# Redesigning a nanobody against a Pedobacter peptidase-domain protein

The target was a peptidase S24/S26A/S26B/S26C domain-containing protein from Pedobacter, possibly just one domain of it. The binding site centred on a strand near its C-terminus and the neighbouring loops.

Target sequence: MREVELFKRGTAQTLVPLFAKDEKLTFQSPVSEYEQLRTTLNTEGEVSSHELYFAKVIGEGMIASGIFPDDMLVVDQSLEPEQGDIVVCELAGSFMLRAYYTKAGRAYLLADNNYFKPVELDKGANCRIWGVVPFSLIDQRRRKNARISRFEQFLR

Starting nanobody (122 residues): QVQLQESGGGLVQAGGSLRLSCAASGNTLSRRIMGWYRQAPGKEREFVASISYKGTALYADSVKGRFTISRDNAKNTVYLQMNSLKPEDTAVYYCAVNLRFWYSTNLEDNYWGQGTQVTVSS

Predicted starting complex, target first:
């Protein structure tokens, strides 16, 4: 379920918060803003919105980059991977989240987590890079229990 | 429809040089990673080099330091400069592009040219 579809509930193509009273407090979904910016930047060429996908995070491969299980990601197949980009990749039939990194004419998929070993692209199992992750959507309400536990300690 | 046409192959003495070209046609290629693979008789097709639209190059260990890949985006053409050629470099060289993924080790994901023969004599 894309968060963008909640803004499409009768509010046309613009994403507007339901309860905003002050335009300074009006925020657009990073997904909606990204799609608008991407359309503007690609006026010379054909870019389809169906090159955008969304991924739910299951693993901890990029945890040190602030990406945790149950976060939602925008995945953009129209973006070429650049140094340090987070990508969705397929390694030996499993979908994973890794950083793209090049050094000395070689490319790697690196976890931002010491538990996971680096993978060199041309020496691994079957590998595909599906797309670049330009944004993550963090469900702050799903994370509230961890915060509540910390707040209880603060008040002891 | 994507079409890839290789040229520049031939017979060369060991230690010599050749420059391969791959001209791409079709309106979907302008920003994709393009590359070279090779296949010797009785062997599987293997990666040689690739280059991104922005010029980032990757090389197989066996050719690194001897081969240089480059591209001319205005001509939609990719080049492979092969120096210090060895008899082991003898193969049919294929130009390749992947239209779906920015990187894939799966050969079936690629569109292929017809190939150009490179023969390195001792």
């Amino acid at each position: 379920m894309r968060e963008v579809e909640l803004f499409k509930r009768g509010t046309a193509q613009t994403l507007v918060p339901l309860f905003a009273k002050d335009e300074k407090l009006t925020f657009q979904s990073p997904v909606s803003e990204y799609e608008q910016l991407r359309t503007t930047l690609n006026t010379e060429g054909e870019v389809s919105s169906h090159e955008l996908y969304f991924a739910k995070v299951i693993g901890e491969g990029m945890i040190a980059s602030g990406i945790f299980p149950d976060d939602m990601l925008v995945v953009d197949q129209s973006l070429e991977p650049e140094q340090g980009d987070i990508v969705v990749c397929e390694l030996a039939g499993s979908f994973m989240l890794r950083a793209y990194y090049t050094k000395a004419g070689r490319a790697y998929l690196l976890a931002d987590n010491n538990y996971f070993k680096p993978v060199e692209l041309d020496k691994g199992a079957n590998c595909r890079i599906w797309g670049v992750v330009p944004f993550s959507l963090i469900d702050q309400r799903r994370r509230k229990n961890a915060r509540i536990s910390r707040f209880e300690q603060f008040l002891r | 429809q994507v079409q890839l046409q290789e040229s520049g192959g031939g017979l060369v003495q060991a230690g010599g040089s050749l420059r391969l070209s791959c001209a791409a046609s079709g309106n979907t290629l302008s920003r994709r990673i393009m590359g070279w693979y090779r296949q010797a008789p009785g062997k599987e097709r293997e990666f040689v080099a690739s280059i991104s639209y922005k010029g980032t190059a990757l090389y197989a260990d066996s050719v690194k330091g001897r081969f240089t890949i480059s591209r001319d985006n205005a001509k939609n053409t990719v080049y492979l400069q092969m120096n210090s050629l060895k008899p082991e470099d003898t193969a049919v060289y294929y130009c390749a592009v992947n239209l779906r993924f920015w990187y894939s080790t799966n050969l079936e994901d690629n569109y292929w040219g017809q190939g150009t023969q490179v023969t390195v004599s001792s």

Residues are numbered sequentially along each chain, not by an antibody scheme. Every structure and effect on binding here was computed, not measured. Each candidate made one change to the best design so far.

## Y103A

The binder's Y103, in CDR3, lay against target L121, C127 and I129 and hydrogen-bonded to the backbone of L121, D122 and I129. With alanine there, the prediction was looser binding. No reliable binding pose emerged, probably because a methyl group could not fill the ring's space. The change was dropped.

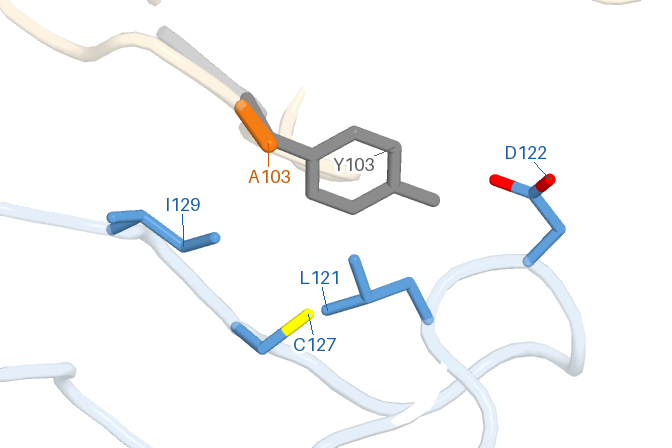
Y103A near L121, D122, C127 and I129, with the old side chain gray, the new one orange and target residues blue, as in all close-ups. Each close-up shows one of several predicted models, with close polar atoms joined by dashes; the discussion ignores those that don't recur across predictions.

## F101P

Also in CDR3, F101 rested on target R128 and W130. In the F101P variant, predicted recognition was far poorer than in the starting design. The complex could not be placed with confidence. Proline both removes the aromatic ring and constrains the backbone, and either might have mattered.

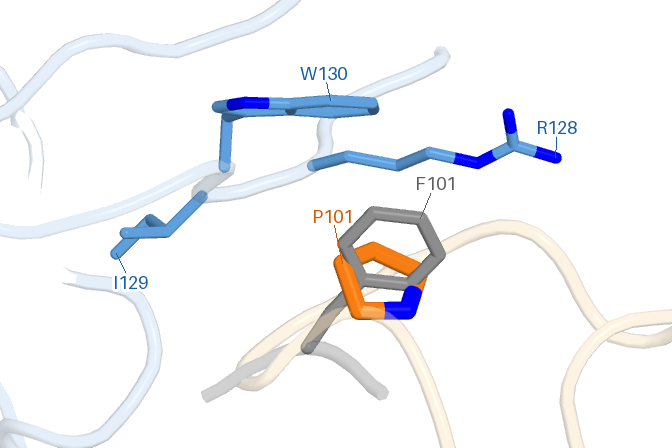
F101P with target R128, I129 and W130.

## S104N

CDR3's S104 only grazed target C127 and R128. The predicted call on S104N was reduced binding. No dependable pose was found, and serine's faint contacts did not explain why. Serine stayed.

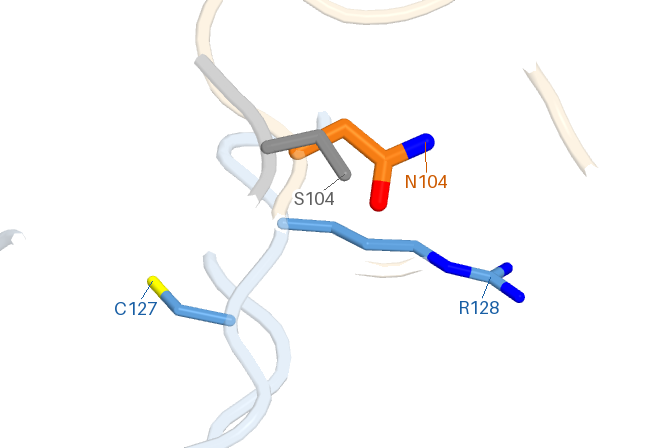
S104N with target C127 and R128.

## L58Q

L58, in CDR2, leaned on target R106 and A107. L58Q came out roughly binding-neutral in the prediction and was not kept. Glutamine made no lasting contact, and binder D61 lost its salt bridges to target R106 and K123. New CDR3 contacts with Q77 and I129 may have compensated.

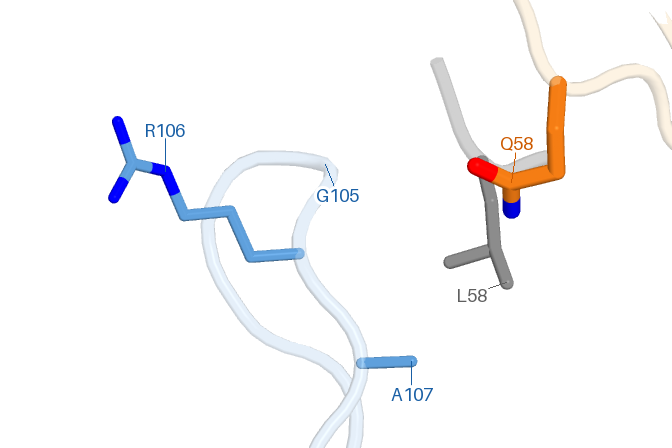
L58Q with target G105, R106 and A107.

## F101G

This candidate removed the side chain that covered target R128 and W130. The F101G substitution sharply reduced predicted affinity, leaving no trustworthy pose. Flexible glycine fared like rigid proline, pointing to the missing ring as the shared problem.

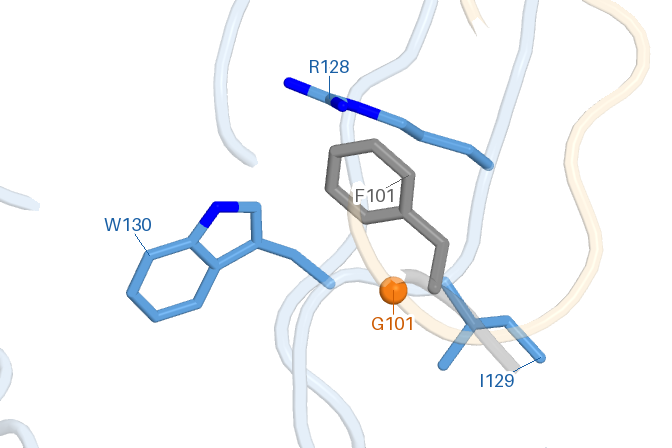
F101G with target R128, I129 and W130.

## N106F

The binder's N106, in CDR3, just brushed target N126 and R128. N106F was expected to raise affinity, and it became the best design so far.

Phenylalanine settled against N126, C127 and R128. The added buried surface apparently outweighed losses elsewhere, including binder S52's hydrogen bond to E80 and binder D61's salt bridge to R106.

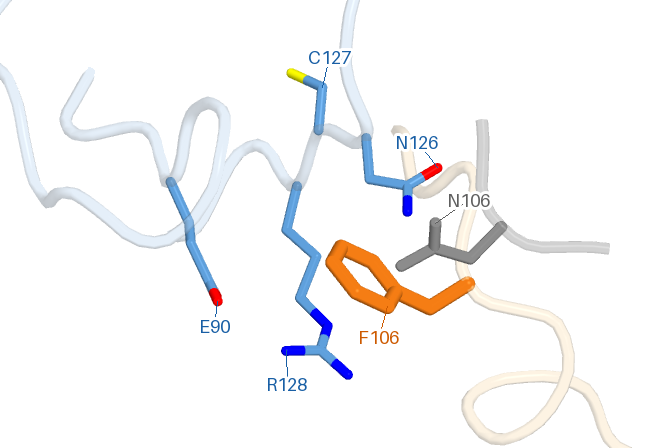
N106F with target E90, N126, C127 and R128.

## L58I on the N106F design

Binder L58 now made only glancing contact with target D122. With isoleucine in its place, predicted binding held about steady. The new side chain was just as peripheral, so its shape probably mattered little. Leucine stayed.

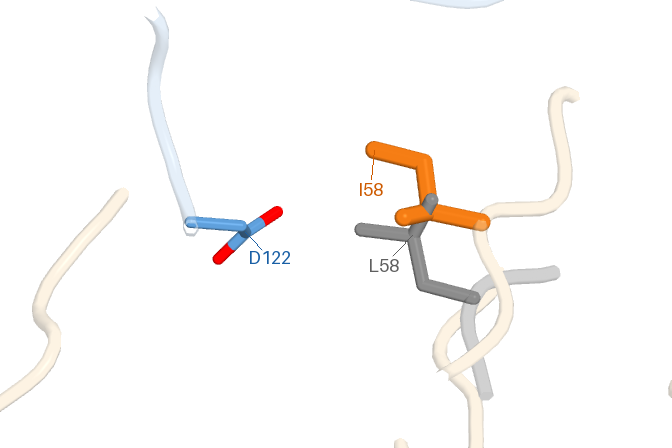
L58I with target D122.

## W102T

CDR3's W102 spread across target S78, L79, E80 and P81 and hydrogen-bonded to the backbone of Q77 and L79. In the W102T variant, modelled recognition was poorer than in the best design so far.

Threonine reached only P81 and lost the hydrogen bonds. Extra CDR2 packing evidently could not replace a broad ring with its own hydrogen-bond donor.

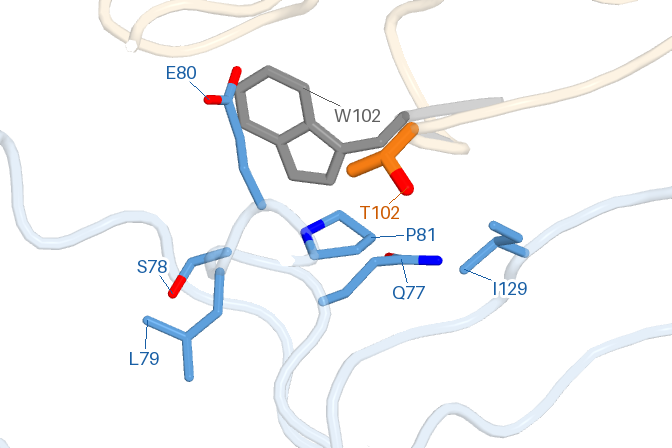
W102T with target Q77 through P81 and I129.

## F101I

Here a branched hydrophobic residue replaced the binder ring lying on target R128 and W130. The predicted call was much weaker binding. Isoleucine still touched both, so the contacts alone did not explain the drop. A flat aromatic face may suit arginine and tryptophan in a way that an aliphatic group cannot.

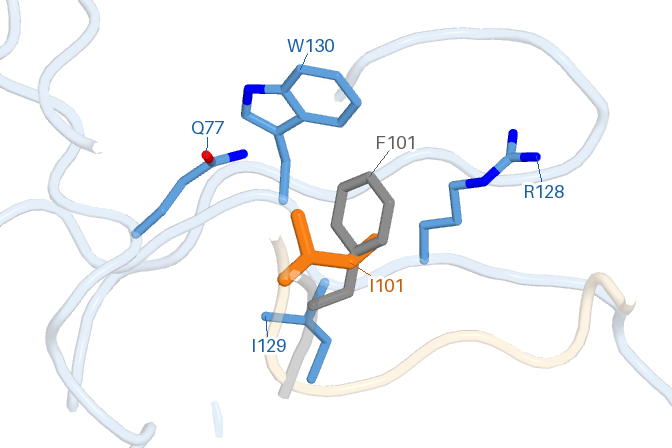
F101I with target Q77, R128, I129 and W130.

## Y103W

At this stage binder Y103 sat against target L121, D122, C127 and I129, hydrogen-bonding to D122 and the I129 backbone. Y103W was approximately neutral for predicted binding and was not adopted.

Tryptophan kept the packing and the I129 bond, while trading the D122 bonds for one to the L121 backbone. The site seemed to have room for a larger ring.

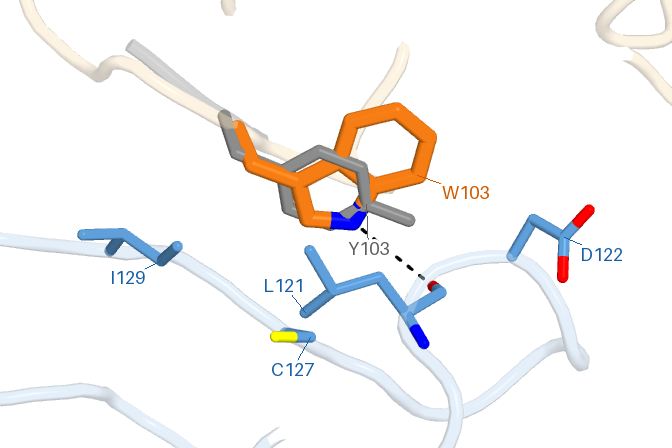
Y103W with target L121, D122, C127 and I129.

## I33E

I33, in CDR1, had no consistent contact with the target. The I33E substitution enhanced predicted affinity and was carried forward alongside N106F.

Glutamate formed a salt bridge with target K123, and binder F47, L58 and T105 now packed against that lysine too. Binder W102 lost touch with S78, and Y103 lost a hydrogen bond to D122. The likely benefit was a lysine with both its charge paired and its hydrocarbon stem covered.

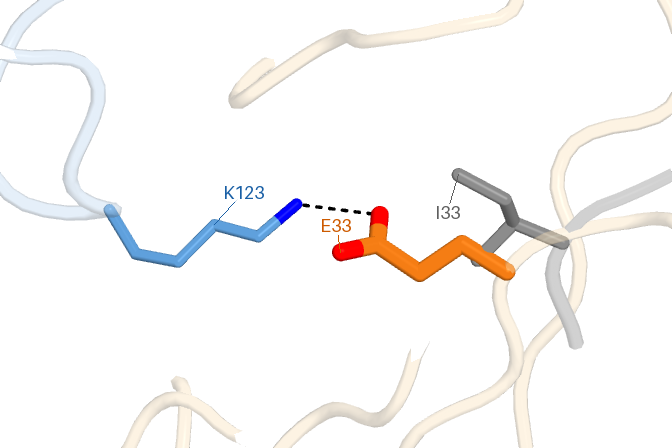
I33E with target K123.

## D109E

CDR3's D109 lay against target R128 and formed a salt bridge with it. D109E was expected to lower affinity substantially.

Glutamate preserved those contacts, but neighbouring binder E108 lost its own bridge to R128. The longer side chain may have upset the geometry around the arginine, though the contacts hardly accounted for so large a drop.

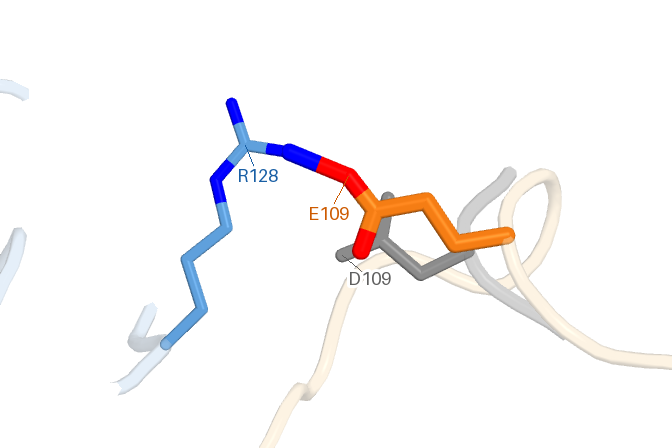
D109E with target R128.

## F106I

The phenylalanine introduced at binder position 106 covered target N126, C127 and R128. Swapping in isoleucine gave looser predicted binding. It touched N126 and R128 but missed C127, and binder E108 again lost its bridge to R128. The ring's shape and reach probably mattered beyond simple hydrophobicity, and F106 stayed.

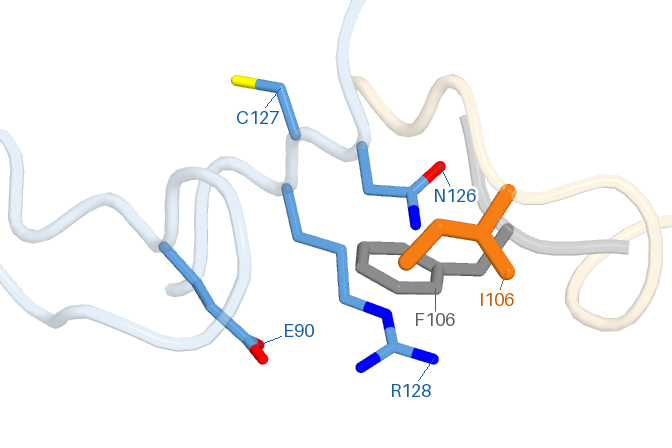
F106I with target E90, N126, C127 and R128.

## D109G

This change removed the binder aspartate paired with target R128. In the D109G variant, predicted recognition was far poorer than in the best design so far.

Glycine held no stable contact. Binder E33, F47 and L58 also let go of K123, while L58 and K64 picked up contacts with L121 and D122. Together with D109E, this suggested that both aspartate's charge and its length helped position the binder.

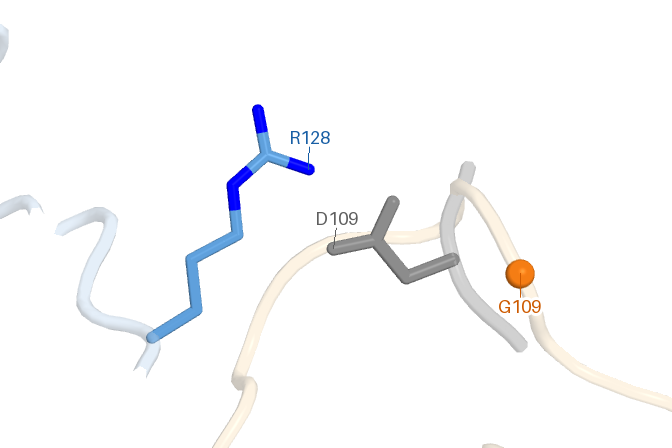
D109G with target R128.

## F101N

Next, a small polar amide replaced the binder's F101 over target R128 and W130. The predicted call was greatly reduced binding, with no convincing pose. Like proline, glycine and isoleucine, asparagine lacked the aromatic face that this spot appeared to need.

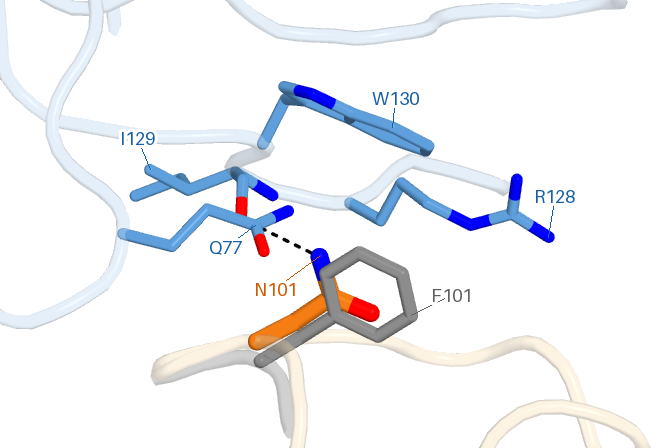
F101N with target Q77, R128, I129 and W130.

## Y103F

Binder Y103 now nestled against target L121, K123, C127 and I129, with a main-chain hydrogen bond to I129. Y103F was essentially binding-neutral in the model, so tyrosine stayed.

Phenylalanine kept that bond and most of the packing, touching D122 instead of K123. Given the alanine and tryptophan results, the ring seemed to matter much more than the hydroxyl.

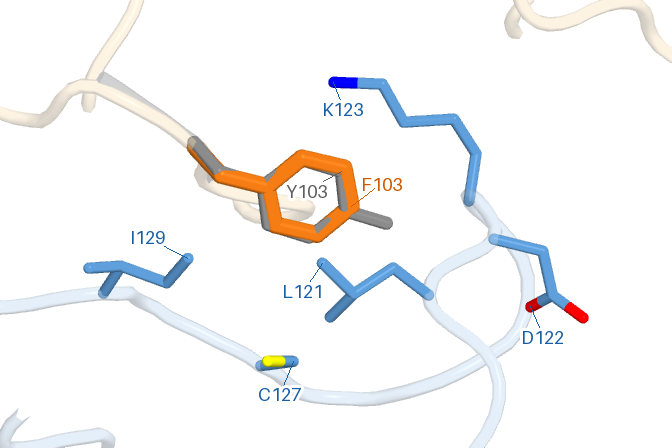
Y103F with target L121, D122, K123, C127 and I129.

## L58I on the I33E and N106F design

Since I33E, binder L58 had been resting on target K123. This time the L58I substitution enhanced predicted affinity, and it was kept.

Isoleucine packed against both D122 and K123. The same change had been neutral when position 58 scarcely reached the target, so its shape probably began to count once I33E had brought it into contact.

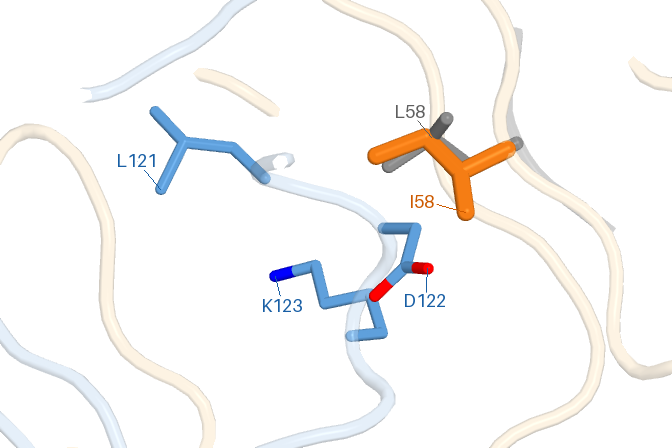
L58I with target L121, D122 and K123.

## The final design

The best design overall combined I33E, L58I and N106F. Its predicted binding was far better than that of the start, and its interface was modelled with confidence.

Final sequence: QVQLQESGGGLVQAGGSLRLSCAASGNTLSRREMGWYRQAPGKEREFVASISYKGTAIYADSVKGRFTISRDNAKNTVYLQMNSLKPEDTAVYYCAVNLRFWYSTFLEDNYWGQGTQVTVSS

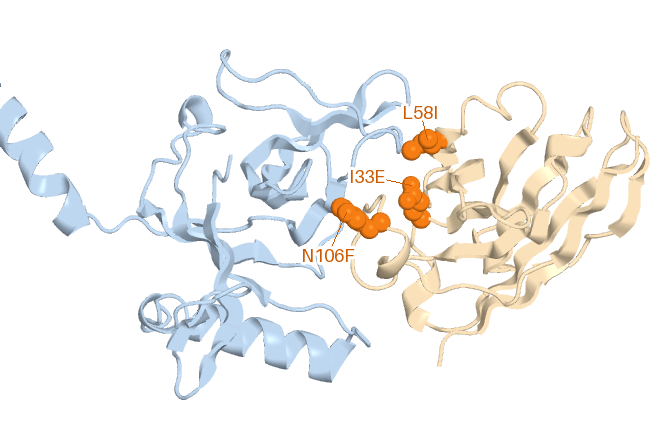
The final complex, with the target pale blue, the binder pale orange and the changed side chains as orange spheres.

## What this target wants from a binder

The predictions favor an aromatic-rich CDR3 laid along the target's C127–W130 strand, with main-chain hydrogen bonds from binder Y103 to I129 and from T105 to C127. They favor phenylalanine at binder position 101, over R128 and W130, and again at 106, over N126 through R128. Tryptophan at 102 suits the target's Q77–P81 loop, while position 103 accepts tyrosine, phenylalanine or tryptophan.

They also favor acidic partners for the site's positive charges. Target R128 pairs with binder D109 and E108. Target K123 pairs with binder E33, with F47 and I58 packed alongside.

The predictions argue against non-aromatic replacements at binder positions 101, 102, 103 and 106, against asparagine at 104, and against lengthening or removing the side chain of D109. Position 58 depended on its surroundings, so a neutral change can be worth retesting after nearby contacts shift.